# Antibody Fv variants against a phage head-tail adapter protein

Target, phage head-tail adapter protein: MRYKLFYLETEVPTGQKDQLGNDIMKKVLSATAYAGRFTEWTAEDVNLYGRDLTSSTRKMLCNRITPKQAKDAVRVKIDGKYYQIKSVKDLGRWRLLILNGYRL

Starting Fv (chains H: and L:, each numbered sequentially): VH: QITLKESGPTLVKPTQTLTLTCTVSGFSVTDYEVNWIRQPPGKALEWLGVISKKGKKAYNAAFMSRLTITKDNSKNQVVLTMNNMDPVDTATYYCARTSKRRHGSPLDYWGQGTLVTVSS VL: DIQMTQSPSSLSASVGDRVTITCKASQDLQIYVAWYQQKPGKAPKLLIYDSVLLETGVPDRFSGSGYGTDFTFTISSLQPEDIATYFCQQRHRTITTFGQGTKLEIK

A model of the two together, with the target as the first chain:
Amino acid sequence: MRYKLFYLETEVPTGQKDQLGNDIMKKVLSATAYAGRFTEWTAEDVNLYGRDLTSSTRKMLCNRITPKQAKDAVRVKIDGKYYQIKSVKDLGRWRLLILNGYRL
Amino acid sequence: QITLKESGPTLVKPTQTLTLTCTVSGFSVTDYEVNWIRQPPGKALEWLGVISKKGKKAYNAAFMSRLTITKDNSKNQVVLTMNNMDPVDTATYYCARTSKRRHGSPLDYWGQGTLVTVSS
Amino acid sequence: DIQMTQSPSSLSASVGDRVTITCKASQDLQIYVAWYQQKPGKAPKLLIYDSVLLETGVPDRFSGSGYGTDFTFTISSLQPEDIATYFCQQRHRTITTFGQGTKLEIK
């Protein structure tokens, strides 16, 4: 299992609304780095999620971010570069983040 | 099944007022924003404006003085009114829905469009 | 107002070629760019949103990338049915802007 430090970028309301009544959002990068533990897509995963998702993305597990942080997350910053979070799955103790375009 | 359909006159004389109706099905105009976009023949898409779920509006500044977007929640319809039409306003007019995507506001469903010709 | 400058304005390529189209924004859009395909006589169809995410049912030969002001749309292996005009789009707060389009032809 490969290990990397990442910072979590989340989307949060500013408290202000636009002309249409939608929340104006801002992005906040975490002050804390977290440990991300990369895993491989299995053959079962490819059958379940298809080749489009599994060929262009990477799975990363993290147990140090809360379900709420993961829900609000938009990107991770790894080694100075940003990678978009395509989806998040809550596995109880672990959050599974699916990252677009990341290669170890 | 999500659909949007534009209806109204296909020919308008210069200086007249254009009124187009977007009738939507498969979702409520109280749940989604609806946009109006036009495309002159062979040219780029021009965003005209949007009406929110609650009836708030935003317009392209270039059209703001002659453009009104309204809606009728009970009929599930959005109406475009554009005053003082000119031959340069000849275009295909679309209505399109703003997606509720978490990370953006793309236009996920479009009507087929209606060509409006402005000519003497 | 935010300007979206799309290039090239037209492009001719062979089946199987890799095709790249770019959009530059006059302001930082972060990730919030969408890409549309418009076939002749048809309404635009959403292909990509949030710069990188494929809309449901879109073939995986289509991809997007970019952050900030520079965005790229790519067709990895051009197919005959990909003849279309392609548009980028952004929305800042309440105002939507499209790029001027790229007309793609098969030679």
């Amino acid at each position: 299992m490969r290990y990397k430090l990442f910072y979590l970028e989340t989307e949060v309301p500013t408290g202000q609304k636009d002309q249409l009544g939608n929340d104006i959002m801002k992005k906040v990068l975490s002050a804390t780095a977290y440990a991300g533990r990369f895993t491989e897509w299995t053959a079962e995963d490819v059958n379940l999620y298809g080749r489009d998702l599994t060929s262009s993305t990477r799975k990363m597990l993290c147990n140090r971010i809360t379900p709420k942080q993961a829900k609000d997350a938009v990107r991770v910053k790894i080694d100075g570069k940003y990678y978009q979070i395509k989806s998040v799955k809550d596995l109880g103790r672990w959050r599974l983040l699916i990252l677009n375009g990341y290669r170890l | 099944q999500i659909t949007l359909k534009e209806s109204g006159p296909t020919l308008v004389k210069p200086t007249q007022t254009l009124t187009l109706t977007c009738t939507v099905s498969g979702f409520s105009v109280t749940d989604y924003e609806v946009n109006w976009i036009r495309q002159p023949p062979g040219k780029a898409l021009e965003w005209l404006g949007v009406i929110s779920k609650k009836g708030k509006k935003a317009y392209n500044a270039a059209f703001m003085s002659r453009l009104t977007i309204t809606k009728d929640n009970s009929k599930n319809q959005v109406v475009l009114t554009m005053n003082n039409m000119d031959p340069v306003d000849t275009a295909t007019y679309y209505c399109a829905r703003t997606s509720k995507r978490r990370h953006g506001s793309p236009l996920d469903y479009w009507g087929q469009g209606t060509l409006v010709t402005v000519s003497s | 107002d935010i300007q979206m400058t799309q290039s090239p304005s037209s492009l001719s390529a062979s089946v199987g070629d890799r095709v790249t189209i770019t959009c530059k924004a006059s302001q930082d859009l972060q990730i919030y760019v969408a890409w549309y395909q418009q076939k002749p006589g048809k309404a635009p169809k959403l292909l990509i949103y949030d710069s990188v995410l494929l809309e449901t049912g879109v073939p995986d030969r289509f991809s997007g990338s970019g952050y900030g002001t520079d965005f790229t749309f790519t067709i990895s292996s051009l197919q005959p049915e990909d003849i279309a005009t392609y548009f980028c789009q952004q929305r800042h707060r309440t105002i939507t802007t499209f790029g001027q389009g790229t007309k793609l032809e098969i030679k």

All structures and effects on binding were computed, and none was tested by experiment.

## CDR-L2 and CDR-H2

L:Leu53Arg gave a predicted gain over the starting Fv and became the parent. In CDR-L2, leucine had rested against target Lys86, whereas arginine hydrogen-bonded to the backbone of target Ile85. L:Val52 also gained a backbone hydrogen bond to target Lys86, and H:Arg102 a salt bridge to target Asp72. A long hydrogen-bond donor probably suited this accessible stretch of backbone.

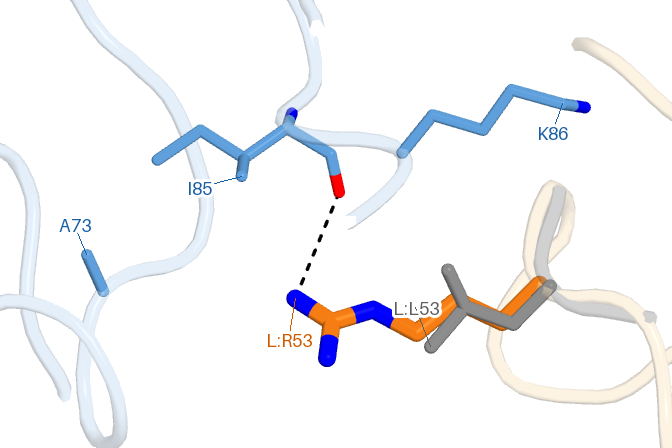
L:Leu53Arg beside target Ala73, Ile85 and Lys86, with the old side chain overlaid in gray, the new one in orange and target residues in blue. Each close-up shows one of several predicted models, with close polar atoms joined by dashes; the text follows the consensus of the predictions, so the two can differ.

H:Ser52Phe scored far below the parent. This CDR-H2 serine had sat against target Leu20, and with phenylalanine the complex could not be modeled reliably. The ring may have been too large for the space.

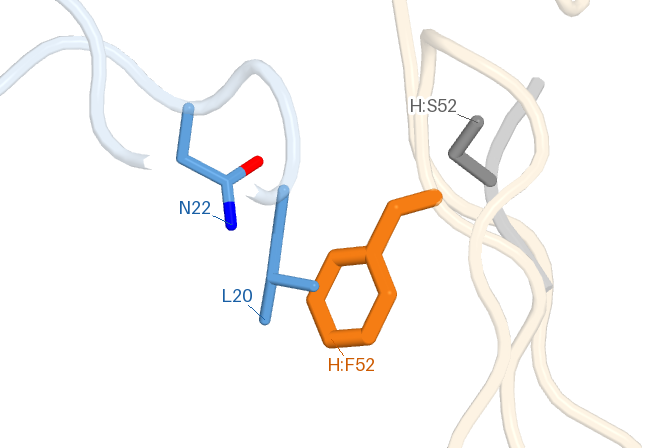
H:Ser52Phe near target Leu20 and Asn22.

L:Arg53Phe was predicted to bind much more weakly. The ring lay against target Lys86 but could not donate the hydrogen bond to the Ile85 backbone, and L:Tyr32 lost its bond to target Lys27. Nonpolar contact seemed a poor substitute here.

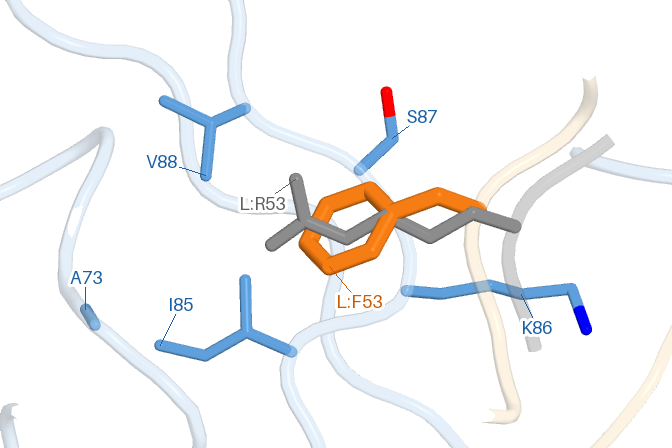
L:Arg53Phe with target Ala73 and Ile85 through Val88.

## CDR-H3, CDR-L1 and neighboring loops

H:Ser105Tyr was superior by the score and was carried forward. Serine had made no consistent contact from CDR-H3, while the larger tyrosine reached target Asn22. Meanwhile, H:Arg102 traded its salt bridge for hydrogen bonds to the backbone of target Lys71 and Ala73. Either the added packing or this rearrangement could have helped.

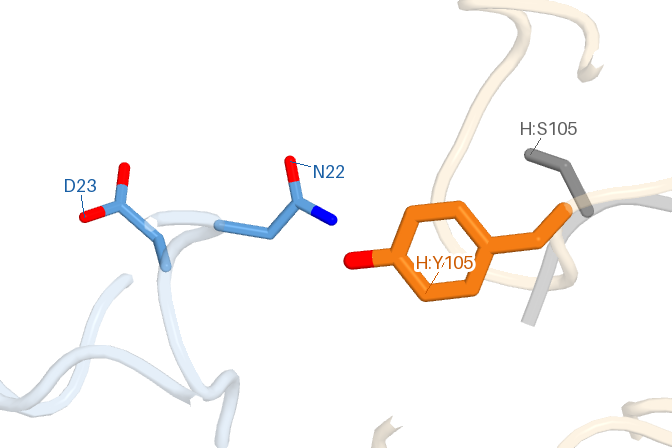
H:Ser105Tyr near target Asn22 and Asp23.

L:Gln30Asp/L:Arg53Asn brought a predicted loss. In CDR-L1, aspartate replaced glutamine's hydrogen bond to target Lys27 with salt bridges to target Lys27 and Arg75. L:Arg53 had by now been bonding to the backbone of target Ala73 as well as Ile85, but the shorter asparagine only grazed the target. Hydrogen bonds from H:Arg102, L:Ser51 and L:Tyr67 to target Lys71, Gln84 and Arg75, respectively, also disappeared.

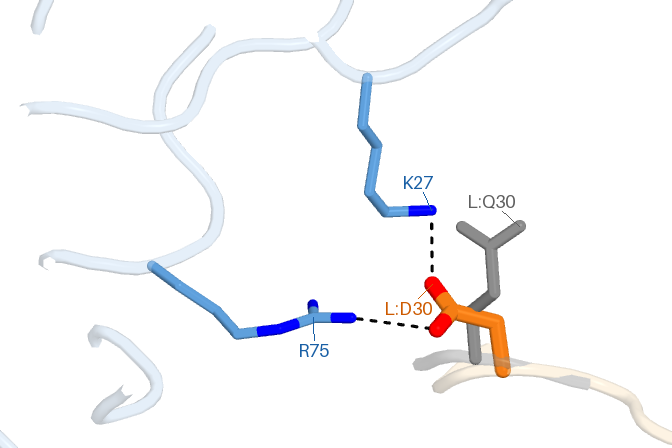
L:Gln30Asp in the paired design, with target Lys27 and Arg75.

L:Gln30Asp alone scored level with the parent and was not kept. The same salt bridges formed, perhaps offset by the L:Ser51 and L:Tyr67 hydrogen bonds, which were lost again. The comparison pointed to L:Arg53Asn as the likely liability in the previous design.

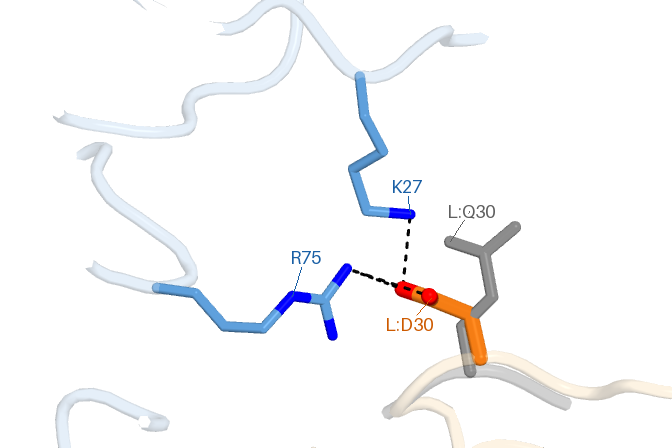
L:Gln30Asp alone, with target Lys27 and Arg75.

H:Ala58His left predicted binding about unchanged, so alanine stayed. It had only brushed target Gln19 and Leu20 from CDR-H2. Histidine hydrogen-bonded to Gln19, but H:Lys57 lost its backbone bond to that residue, which suggested an even trade.

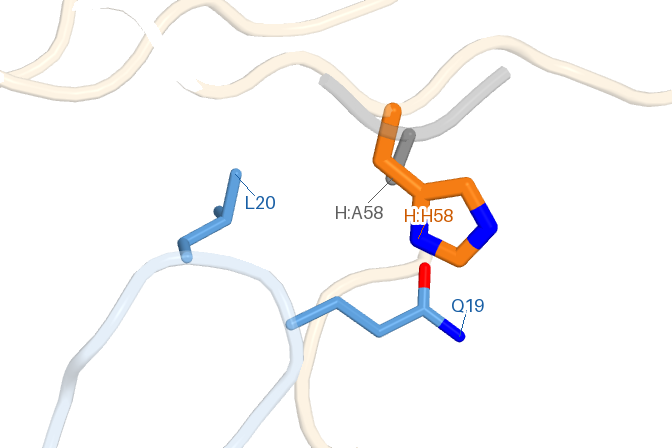
H:Ala58His beside target Gln19 and Leu20.

H:His103Trp/L:Tyr32Trp was inferior by the score. H:Trp103 lay against target Glu11 and Met25, as histidine had. L:Trp32 touched target Glu11 and Val74 but lacked tyrosine's hydrogen bonds to Glu11 and Lys27, although L:Tyr67 picked up a bond to that lysine. Losing a hydroxyl that can both donate and accept was a plausible cost, but neither mutation was tried alone.

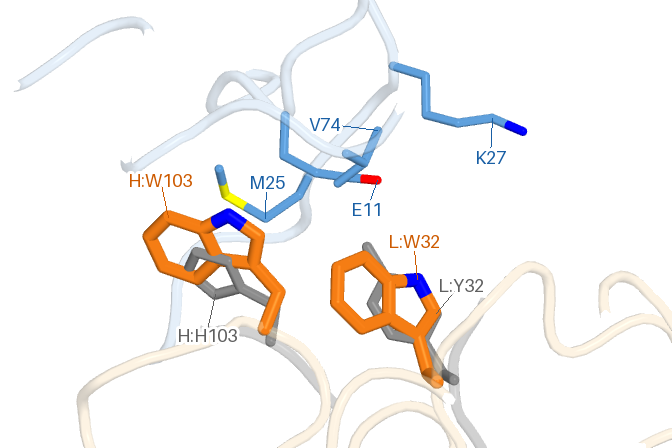
H:His103Trp/L:Tyr32Trp among target Glu11, Met25, Lys27 and Val74.

## Around target Leu20, Lys27 and Asp72

H:Ser52Met produced a large predicted loss. Where serine had fitted against target Leu20, methionine gave no dependable model of the complex. Since a flexible side chain fared like the rigid phenylalanine, size was the likeliest problem.

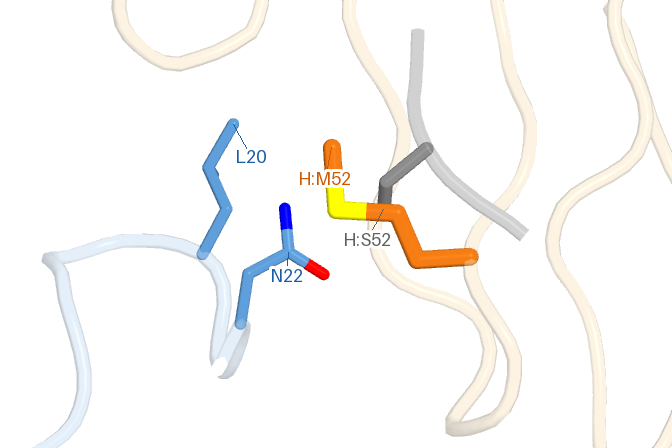
H:Ser52Met near target Leu20 and Asn22.

With H:Arg102Leu/L:Tyr32Phe, the Fv was predicted to bind more weakly. Leucine touched target Asp72 but gave up arginine's bonds to the backbone on either side. Phenylalanine stayed against target Glu11 without tyrosine's bonds to Glu11 and Lys27. Elsewhere, L:Ser76 gained a hydrogen bond to target Asp52, and L:Ser51 lost its bond to target Gln84. Both mutations removed polar groups, so either could have been responsible.

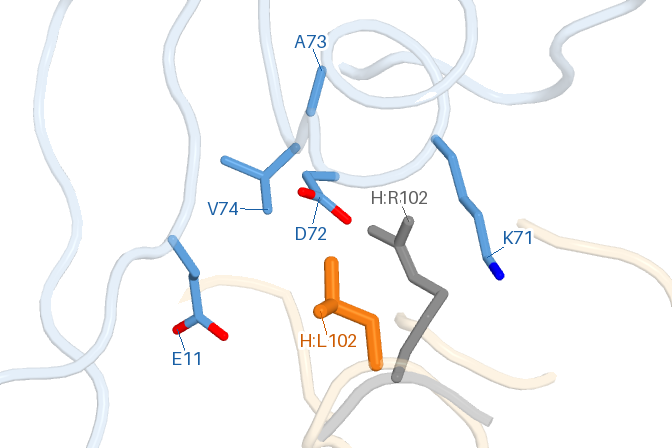
H:Arg102Leu with target Glu11 and Lys71 through Val74.

H:Ala58Asp made no appreciable difference to the score and was set aside. Aspartate sat more fully against target Gln19 than alanine had, but formed no hydrogen bond or salt bridge. As with histidine, the position appeared tolerant.

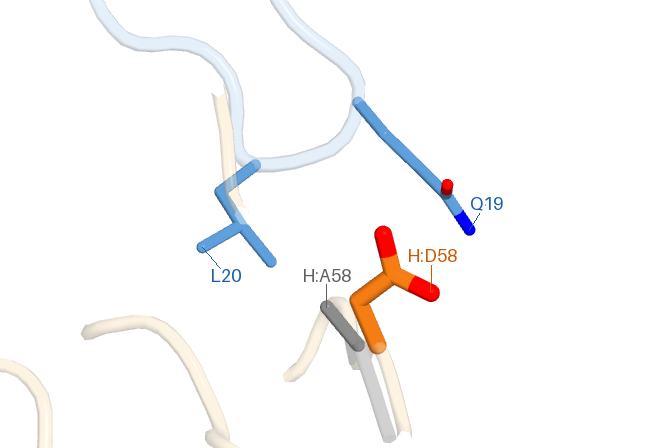
H:Ala58Asp beside target Gln19 and Leu20.

H:Lys57His/L:Ile31Glu scored above the parent, and both mutations were carried forward. Histidine lost the backbone hydrogen bond to target Gln19 and only skimmed Leu20. In CDR-L1, glutamate kept isoleucine's contact with target Val74 and added a salt bridge to target Lys27, despite the like charge of nearby Glu11. H:His103 gained a hydrogen bond to that target glutamate, while the L:Ser51 and L:Tyr67 bonds to target Gln84 and Arg75 went. The salt bridge offered a plausible explanation, but the two mutations were never separated.

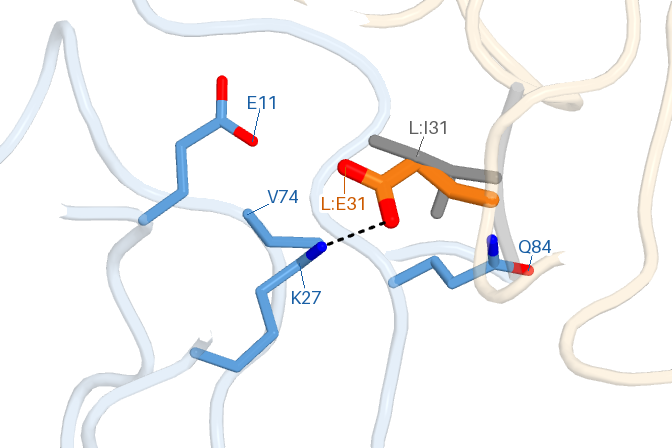
L:Ile31Glu among target Glu11, Lys27, Val74 and Gln84.

## The light-chain loops and CDR-H3

L:Ser51Thr was far inferior to the new parent by the score. Both side chains made only marginal contact with target Gln84, so the local contacts did not explain the drop. In CDR-H3, however, H:Arg102 lost its bonds to the target backbone, and H:His103 shifted from target Met25 to Val74. The extra methyl group may have disturbed how the loops sat together.

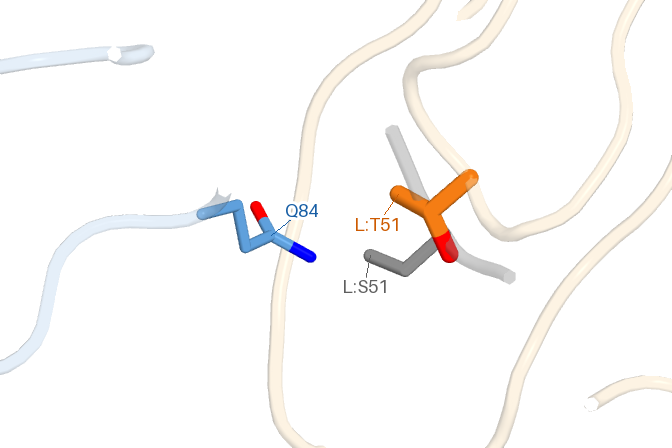
L:Ser51Thr near target Gln84.

For H:Arg102Leu/L:Arg53Trp, the predicted loss was large. Leucine made no lasting contact, and tryptophan lay against target Lys86 and Ser87. The arginines' hydrogen bonds to the backbone of target Lys71, Ala73 and Ile85 were all gone. This fitted a need for long donors, though each mutation's share was unknown.

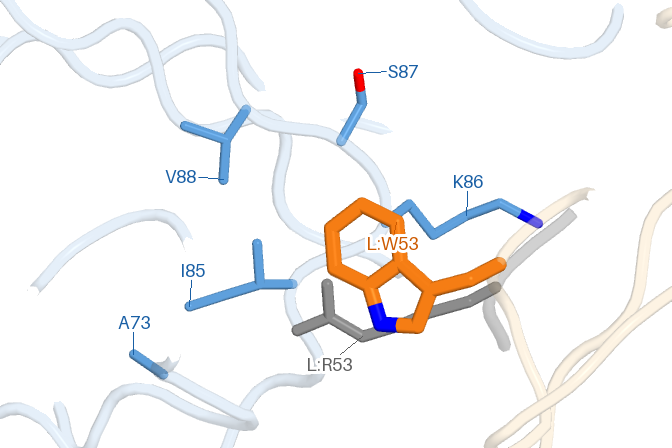
L:Arg53Trp with target Ala73 and Ile85 through Val88.

L:Tyr32Ile/L:Val52Thr scored far below the parent. Isoleucine had no stable contact where tyrosine had bonded to target Glu11 and Lys27. Threonine kept valine's contact with target Gln84, but exchanged the packing and backbone bond at Lys86 for a bond to the Ile85 backbone. H:Arg102 again lost its hydrogen bonds, and H:His103 left target Met25, so the disruption apparently spread beyond the mutated sites.

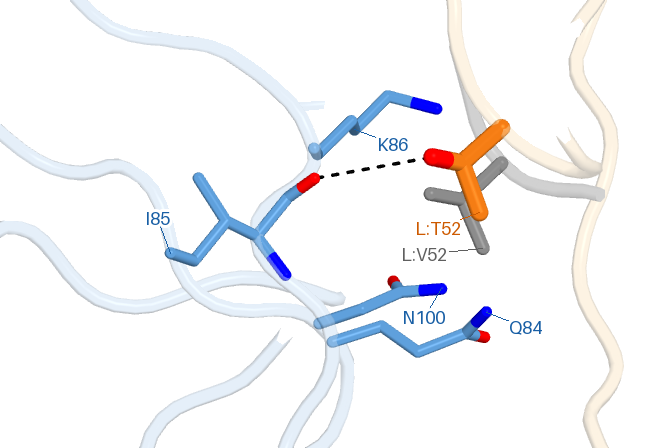
L:Val52Thr with target Gln84, Ile85, Lys86 and Asn100.

L:Asp50Ile was predicted to bind more weakly. The CDR-L2 aspartate had no regular target contact, and isoleucine scarcely reached target Gln84. Yet H:Arg102 lost its bonds to the target backbone, H:His103 moved from target Met25 to Asp72 and Val74, and L:Glu31 came near the like charge of target Glu9. The aspartate may have supported the neighboring loops indirectly.

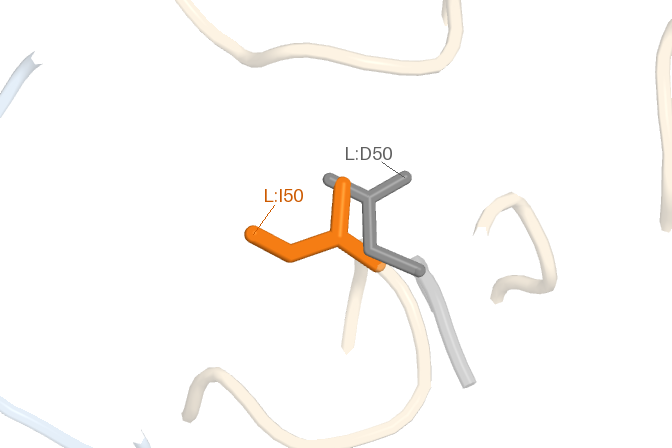
L:Asp50Ile, with no target residue near enough to be drawn.

L:Thr94Ser roughly tied with the parent and was not adopted. In CDR-L3, serine kept threonine's contacts with target Gln19 and Leu20 but not Asp18, and L:Arg93 no longer touched target Ile24. Those lost contacts seemed to contribute little.

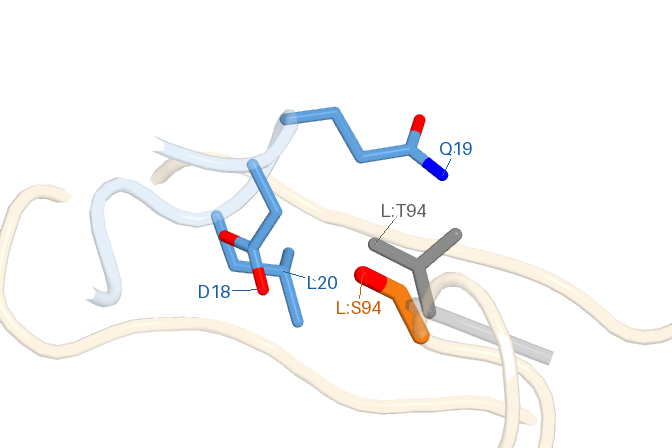
L:Thr94Ser beside target Asp18, Gln19 and Leu20.

## The whole interface

The best design combined L:Leu53Arg, H:Ser105Tyr and H:Lys57His/L:Ile31Glu. It scored far above the starting Fv, and its interface was modeled with confidence.

Its sequence: VH: QITLKESGPTLVKPTQTLTLTCTVSGFSVTDYEVNWIRQPPGKALEWLGVISKKGKHAYNAAFMSRLTITKDNSKNQVVLTMNNMDPVDTATYYCARTSKRRHGYPLDYWGQGTLVTVSS VL: DIQMTQSPSSLSASVGDRVTITCKASQDLQEYVAWYQQKPGKAPKLLIYDSVRLETGVPDRFSGSGYGTDFTFTISSLQPEDIATYFCQQRHRTITTFGQGTKLEIK

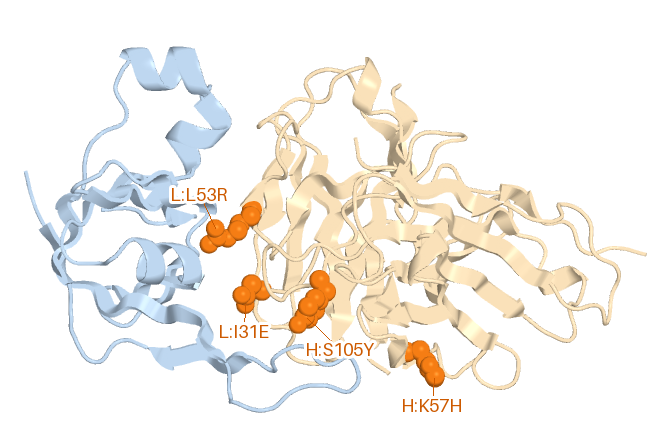
The final complex, with the target in pale blue, the Fv in pale orange and side chains that differ from the start as orange spheres.

The predictions favored long hydrogen-bond donors facing the target's backbone: L:Arg53 at Ala73 and Ile85 and, on evidence from paired mutations, H:Arg102 at Lys71 and Ala73. Around target Glu11 and Lys27, they favored designs with a polar group of L:Tyr32, H:His103 and acidic L:Glu31, though none of these was varied alone. They also preferred aromatic H:Tyr105 against target Asn22 and small H:Ser52 beside target Leu20. L:Gln30, H:Ala58 and L:Thr94 tolerated the single mutations tried, without benefit.

By the same predictions, the changes to avoid were bulk at H:Ser52, nonpolar or short replacements for L:Arg53, and probably loss of the L:Tyr32 hydroxyl. Beta-branched replacements for L:Asp50 and L:Ser51 were also disfavored. These residues hardly touched the target in the best design, but mutating either cost CDR-H3 its modeled bonds to the backbone of target Lys71 and Ala73.